Student: The target is a BACON domain-containing protein from Alistipes.

Target sequence: MMNRRSGAGATMNLSSMKRLLLLVSIFMAISGESCSKQEDTPQEDPYLTVFPTELDFPYEGETIEVLVQSNAPLNFAWSPSPSKPDWLKMSATSSGFTFSAQENKTFYARGAMLMIYTNEINGKVSQSHIDFYQIGKPQN

Starting minibinder: DERIERFLRELRERFGVEDPSAAAFPAPNGPVYTVVVDDDISDEEIARMQELARERGIRASINPA

Computed backbone of the complex, before any changes:
């Protein structure tokens, strides 16, 4: 194989066999770079699409599905509070995520924002966000 | 994918996760997952779940609901 090893023949033989274990291991390990690397496809830049990005809930509460496409595991960051609002529940589906809002028993609207972002791939991150809004109970 | 289903079952049985779920996305080296677990699970437990995913060869993030 190693045609670039012009030397396999140029250098006399048994010094070139010194650490043949090393050469074979390195060839296997460098080509064993191949056992692991040759099975791996090069990483593509991360992408993320999220739809819709504005969820408006009735005061009664509702479950809304958000469609998501990506090529990476996703991470979440809530705001303004660092934790998820207690009136929202998230679940994963085959097509993305659902968000369920509890009934808003106050007459004040409430909201939150969720940033969604990929793991870093090729030094890049793809991100989007969802704005959540829930109207308050109507006054008679 | 049987491996993600087995992993989610392991989350239920070993960590007491009530309703684990996962989104699967295609990627060049096989699917990647975004796993959602109960929102009352500590960051320490989530870190242990992430370690388990790595041990099982599952490329995933683990997120509170």
């Amino acid at each position: 194989m190693m045609n670039r090893r012009s030397g396999a023949g140029a250098t006399m033989n048994l010094s070139s066999m010194k650490r043949l274990l090393l050469l074979v291991s390195i060839f296997m390990a460098i080509s064993g770079e191949s056992c692991s690397k040759q099975e791996d496809t090069p990483q593509e830049d991360p992408y993320l699409t999220v739809f819709p990005t504005e969820l408006d809930f009735p005061y009664e509460g509702e479950t809304i599905e958000v469609l998501v496409q990506s090529n990476a595991p996703l991470n979440f960051a809530w705001s303004p509070s660092p934790s998820k609002p207690d009136w929202l529940k998230m679940s994963a589906t085959s097509s993305g995520f659902t968000f369920s809002a509890q009934e808003n028993k106050t007459f004040y609207a409430r909201g939150a924002m969720l940033m969604i972002y990929t793991n870093e791939i090729n030094g890049k991150v793809s991100q989007s966000h969802i704005d959540f809004y829930q109207i308050g109970k109507p006054q008679n | 994918d049987e491996r993600i289903e087995r992993f989610l079952r392991e989350l239920r049985e070993r960590f007491g996760v009530e309703d684990p779920s996962a989104a699967a996305f295609p990627a060049p080296n096989g699917p990647v997952y975004t796993v959602v677990v109960d929102d009352d699970i500590s960051d320490e437990e989530i870190a242990r779940m992430q370690e388990l995913a790595r041990e099982r060869g599952i490329r995933a993030s683990i997120n509170p609901a």

All structures and effects here come from comparing computer predictions, not from measurements.

The first round makes T34Q and P64R in the binder. T34, on strand 2, hydrogen-bonds to the backbone of target L74 and rests against L74, F76 and F97, while binder P64 grazes target M90. What happens?

Tutor: Computed binding goes down sharply, and no reliable pose emerges. Glutamine may be too long for threonine's snug site, but either substitution could be responsible.

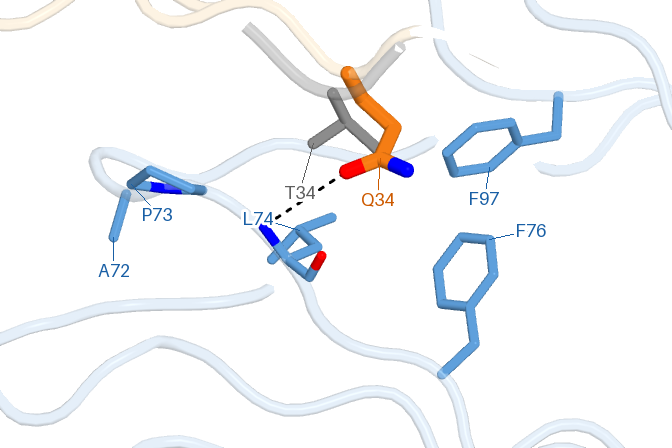
T34Q near target L74, F76 and F97, with the old side chain gray, the new one orange and target residues blue. Dashes in these pictures mark polar contacts in a single prediction; a bond that most other predictions lack is treated as absent in the text.

Student: Back on the starting design, what about F25L with A65L? F25, on strand 1, lies against target V68, S70 and L74, and A65 skims target K84, K89 and M90.

Tutor: The pair is predicted to be very damaging, leaving the binder's placement uncertain. Leucine may cover that patch less fully than a ring, though its effect is not isolated.

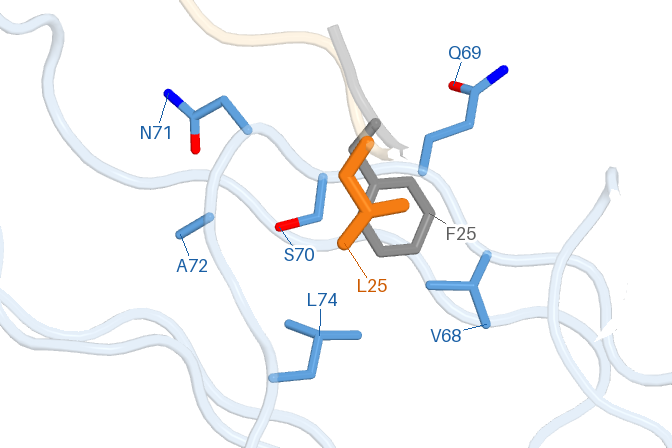
F25L overlaid on the earlier pose, beside target V68, S70 and L74.

Student: And P26V with A60F? P26, on strand 1, brushes target S70 and N71, and A60, on strand 3, brushes target P73.

Tutor: The predicted effect is strongly negative, with no dependable complex. Such light contacts do not explain it, although proline might help shape the strand.

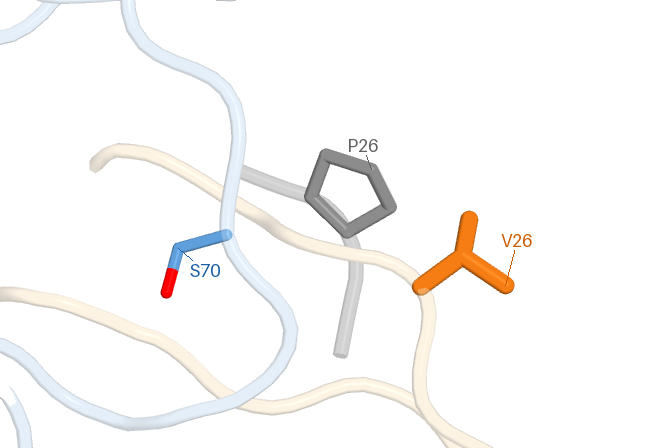
P26V beside target S70.

Student: F25Y alone adds a hydroxyl to the ring that meets target V68, S70 and L74. How does it fare?

Tutor: It is predicted to impair binding severely, and the binder finds no convincing position. This largely nonpolar site probably buries the hydroxyl without offering it a partner.

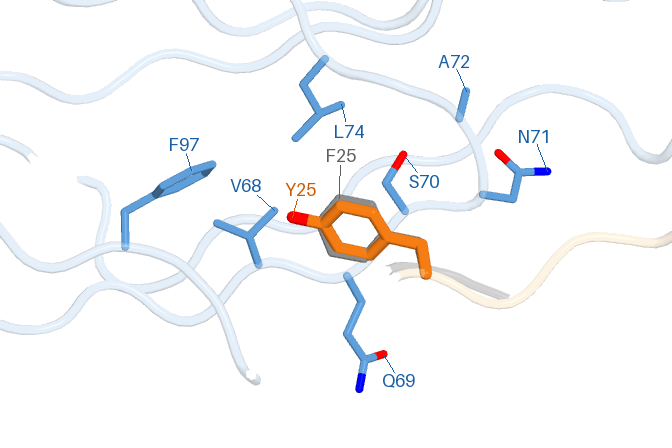
F25Y among target V68, S70, L74 and F97.

Student: Next come S21R and P28L. S21, on strand 1, sits against target A92 and hydrogen-bonds to its backbone and to target S91. Binder loop residue P28 leans on target T41 and E44.

Tutor: The modelled interface deteriorates badly, with no trustworthy pose. Arginine may fit poorly, or leucine may suit those polar neighbours badly; the two cannot be separated.

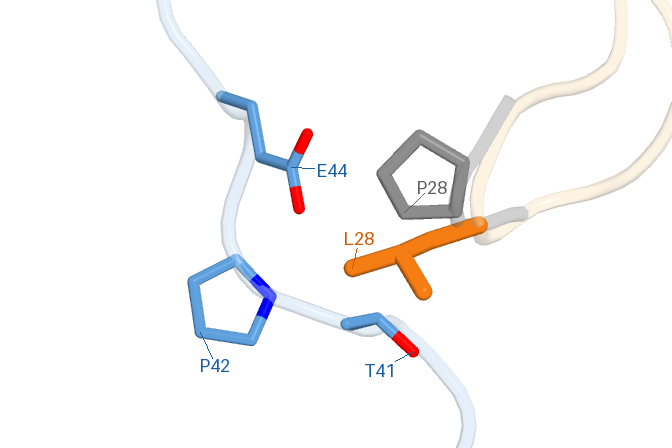
P28L superimposed on the earlier pose, near target T41, P42 and E44.

Student: What does A60G do, given that alanine only just reaches target P73?

Tutor: It is predicted to be tolerated, with essentially no change, so the starting design remains the current lead. Glycine still grazes P73, and binder S21 loses its hydrogen bond to target S91. The methyl group seems to matter little.

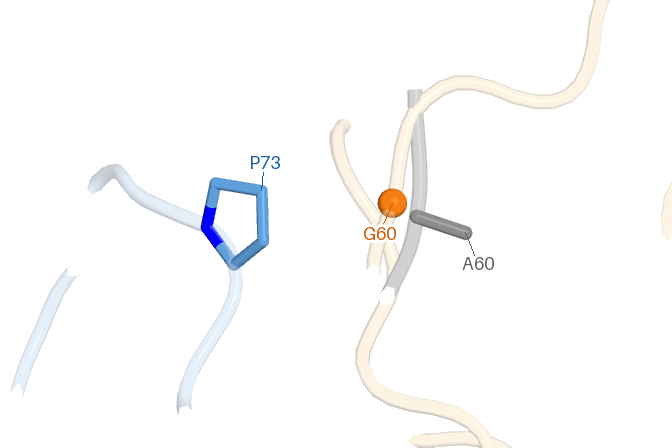
A60G next to target P73.

Student: Then P28T with A60R? The proline rests on target T41 and E44, and the alanine skims target P73.

Tutor: Computed binding goes up, and this becomes the current lead. T28 keeps only the T41 contact, and R60 still just brushes P73. Binder S21 loses its bond to target S91, while binder A23 and V36 ease away from target F97 and M90, respectively. The contacts do not explain the gain, and neither substitution can take sole credit.

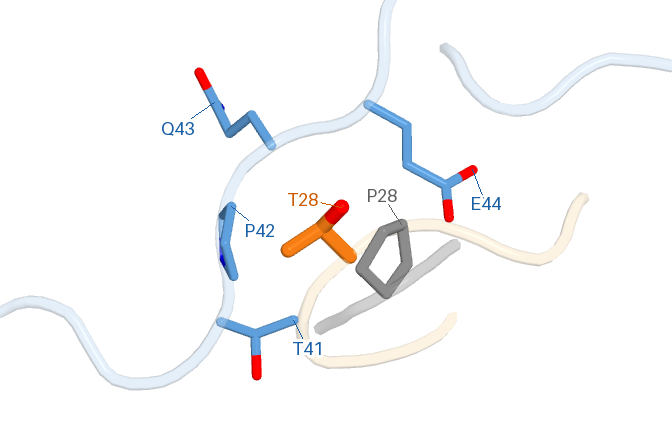
P28T alongside target T41, P42, Q43 and E44.

Student: On that new lead, the round is P26S with R60K. P26 lightly meets target Y47, S70 and N71, and R60 lightly meets target P73.

Tutor: These are predicted to be highly damaging, and the pose becomes unreliable. Lysine preserves the charge, so suspicion falls on losing proline's rigidity, without proof.

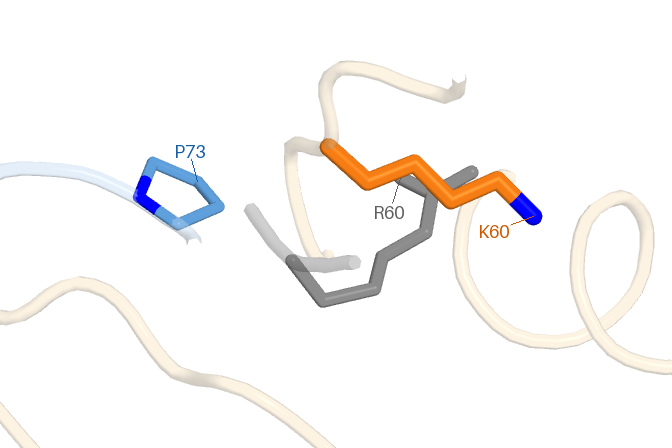
R60K placed on the earlier pose, by target P73.

Student: What about S21Q alone? The serine touches target A92 and hydrogen-bonds to its backbone.

Tutor: Computed binding goes down steeply, with no credible placement. The longer side chain apparently is not accommodated in this version of the binder.

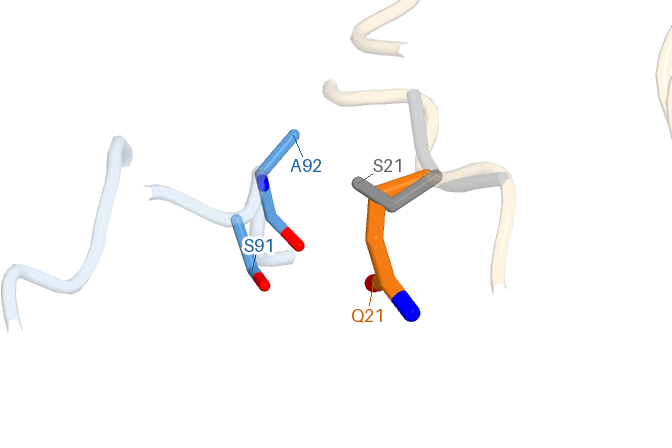
S21Q overlaid on the earlier pose, near target S91 and A92.

Student: And A23L alone? This strand 1 alanine sits at the fringe of target A92, T93, G96 and F97.

Tutor: Its predicted effect is strongly negative. Leucine does press against target V68, S95, G96 and F97, and binder F25 gains target Q69, so the contacts offer no clear explanation. More contact need not mean a better fit.

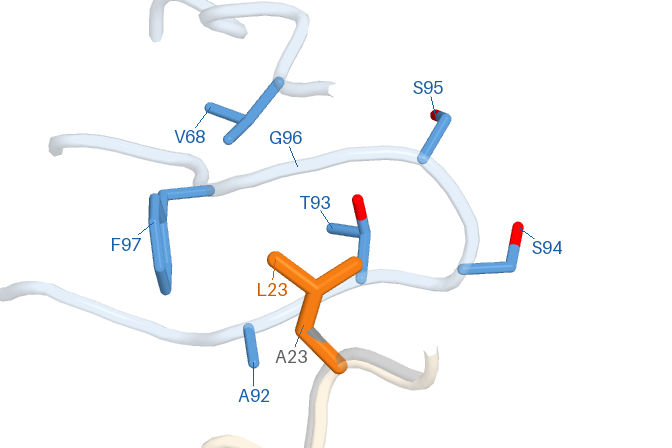
A23L near target V68, S95, G96 and F97, with the old binder laid onto the new pose.

Student: Now A23S with A27L. A23 has those same faint contacts, and loop residue A27 grazes target N71.

Tutor: Together they are predicted to impair binding greatly, and no clear pose remains. A hydroxyl near target F97 or extra bulk in the binder loop could be the cause.

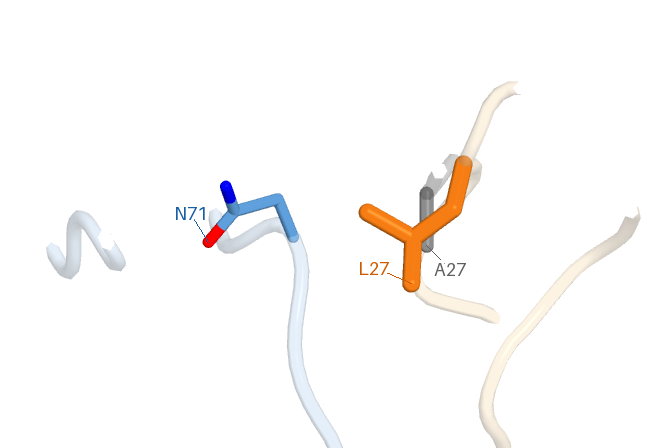
A27L superimposed on the earlier pose, beside target N71.

Student: What of V36L, on strand 2, where valine lies against target F76 and F97?

Tutor: The modelled interface improves, and V36L joins the current lead. Leucine keeps both aromatic partners and also reaches target M90, S91 and A92, probably filling the hydrophobic space more completely. Binder A23 regains target F97, and binder D19 forms a salt bridge with target K89.

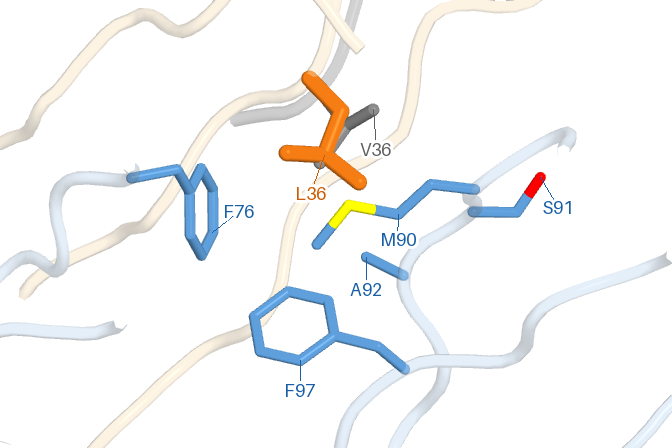
V36L among target F76, M90, S91, A92 and F97.

Student: The next round pairs S21W with F25M. S21 bonds to the backbone of target A92, and F25 covers target V68, S70 and L74.

Tutor: Computed binding goes far down, and the complex cannot be placed reliably. Tryptophan may be too bulky, and flexible methionine may be a poor substitute for a flat ring.

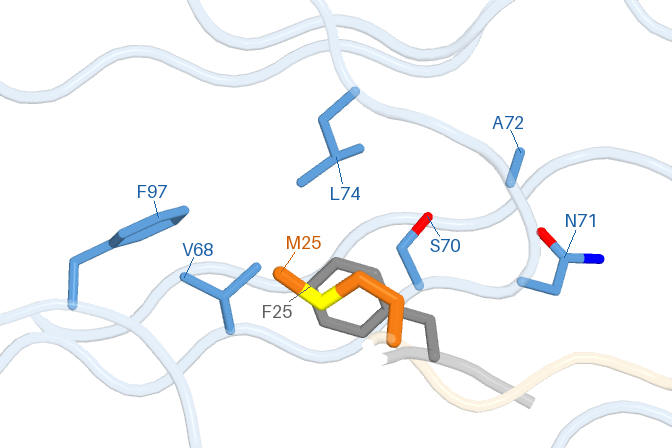
F25M facing target V68, S70 and L74.

Student: How about V32P with R60A? V32, on strand 2, rests on target A72 and P73, and R60 brushes that same proline.

Tutor: The modelled interface deteriorates greatly. P32 contacts target N71, A72 and P73, and A60 skims target P73 and N119. Binder F25 and A27 gain contacts, but S21 lets go of target A92 and the D19 salt bridge disappears. Proline lacks a backbone NH and may distort the strand, though losing arginine could contribute.

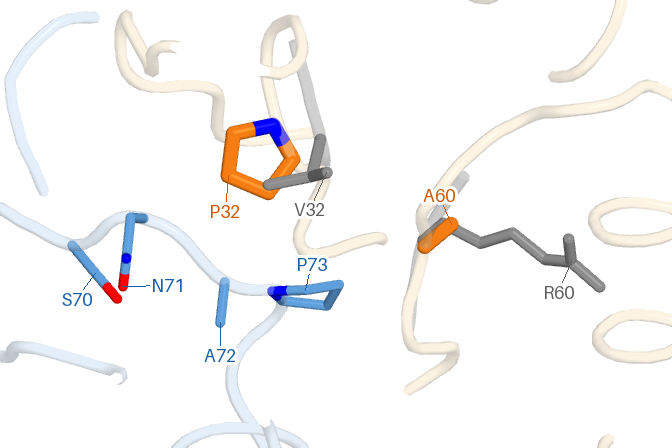
V32P and R60A, with target N71, A72 and P73.

Student: Then T28Q with N63V. T28 touches target T41, while N63, on strand 3, meets target F76 and hydrogen-bonds to the backbone of target L74.

Tutor: Computed binding is about level, so neither is carried forward. V63 keeps the F76 contact but loses the hydrogen bond, while Q28 gains one to the backbone of target E44. Binder S61 picks up target P73, and binder T34 leaves target F76. Gains and losses may cancel.

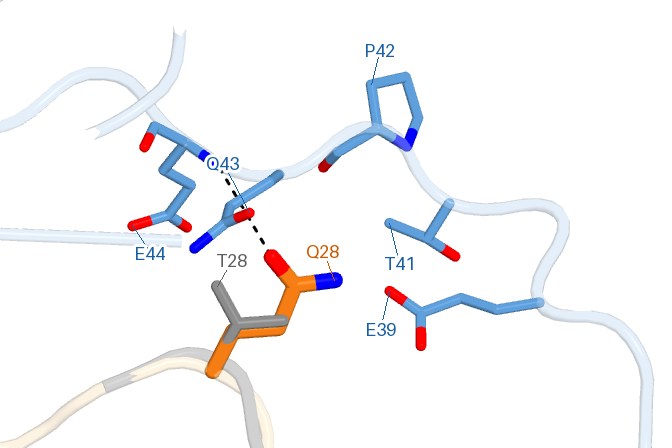
T28Q near target T41, Q43 and E44.

Student: What about S21A with A65K? S21 has its bond and contact with target A92, and A65 now rests on target M90.

Tutor: The predicted effect is negative. A21 hardly reaches A92, and K65 only grazes target K84 and M90. The binder's D19 salt bridge also goes, despite new contacts from its T28 and N29. Losing the backbone bond, or bringing two lysines together, may be the cost.

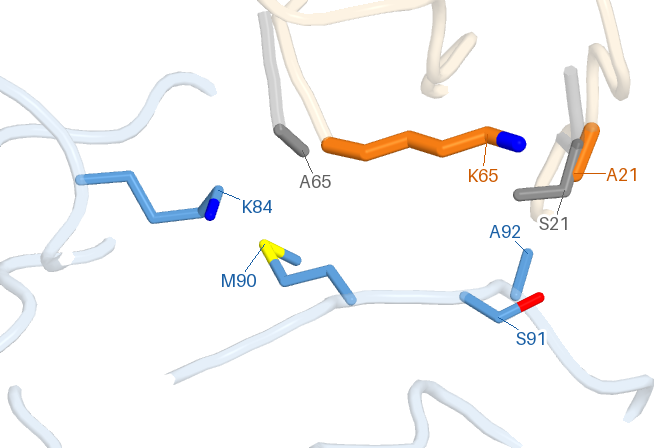
A65K and S21A, with target K84, M90, S91 and A92.

Student: Now S21Q and A23L come together. In the current lead, S21 bonds to the backbone of target A92, and A23 touches target F97.

Tutor: The combination is predicted to be advantageous and becomes the current lead. Q21 keeps the backbone bond and lies along target S91, while L23 covers target G96 and F97. Binder F25, T28 and N29 gain target Q69, Q43 and D40, respectively. The D19 salt bridge goes, as do the contacts of T34 with target F97 and L36 with target M90.

Each substitution alone is predicted to be very damaging with valine at binder position 36. These strand neighbours may need each other, or L36, or both.

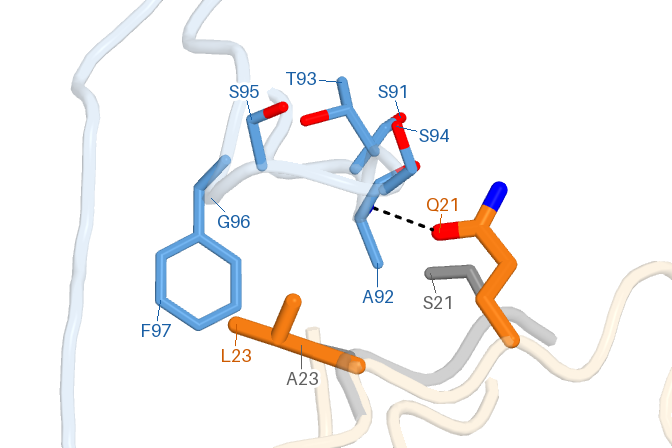
A23L and S21Q against target S91, A92, G96 and F97.

Student: What does R60V do? The arginine makes only glancing contact with target P73 and N119.

Tutor: It is predicted to impair binding. Valine still grazes P73, and binder S61 gains hydrogen bonds to target N75 and N119. However, binder T28, N29 and T34 lose target Q43, D40 and F76, respectively. Arginine may help indirectly, by influencing how the binder sits.

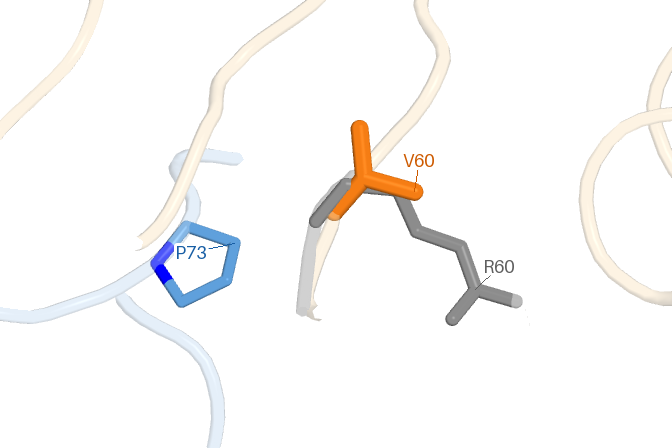
R60V beside target P73.

Student: And R59A? This loop arginine just brushes target Q43 and P73.

Tutor: Computed binding goes down heavily. The binder shifts, A59 has no lasting target contact, and binder N29 no longer rests on target T41. The arginine's slight contacts do not explain this; it might support the binder's fold or complement the nearby acidic stretch of the target.

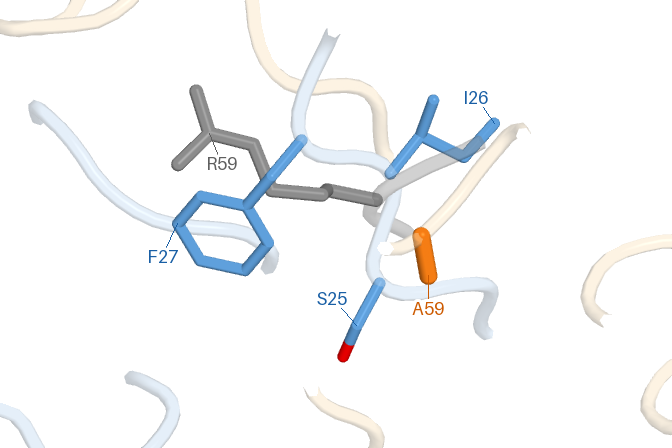
R59A with target S25, I26 and F27, the old binder laid onto the new pose.

Student: Which design is best overall?

Tutor: The one carrying S21Q, A23L, P28T, V36L and A60R. Its predicted binding is far better than the starting design's, and its interface is modelled with confidence.

Final sequence: DERIERFLRELRERFGVEDPQALAFPATNGPVYTVLVDDDISDEEIARMQELARERGIRRSINPA

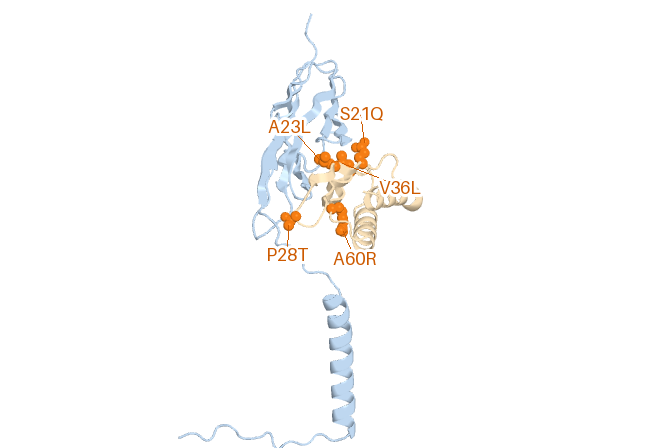
The final complex, with the target pale blue, the binder pale orange and side chains that differ from the start as orange spheres.

Student: So what does this target want from a binder?

Tutor: The predictions favor a nonpolar strand face over target V68, L74, F76 and F97. On the binder, that means phenylalanine at 25 and leucine at 36, with V32 covering target A72 and P73. Polar side chains bond to the target's backbone: binder T34, S61 and N63 to L74, binder N29 to T41, and binder Q21 to A92. Q21 and L23 are favored only as a pair, in a design that has L36.

At the binder's edge, the predictions favor keeping R59 and R60 despite their light contacts, with a polar residue such as threonine at 28. They disfavor tyrosine at 25 and, less certainly because those substitutions come in pairs, other replacements of F25, losing P26, proline at 32, glutamine at 34, and alanine, arginine or tryptophan at 21.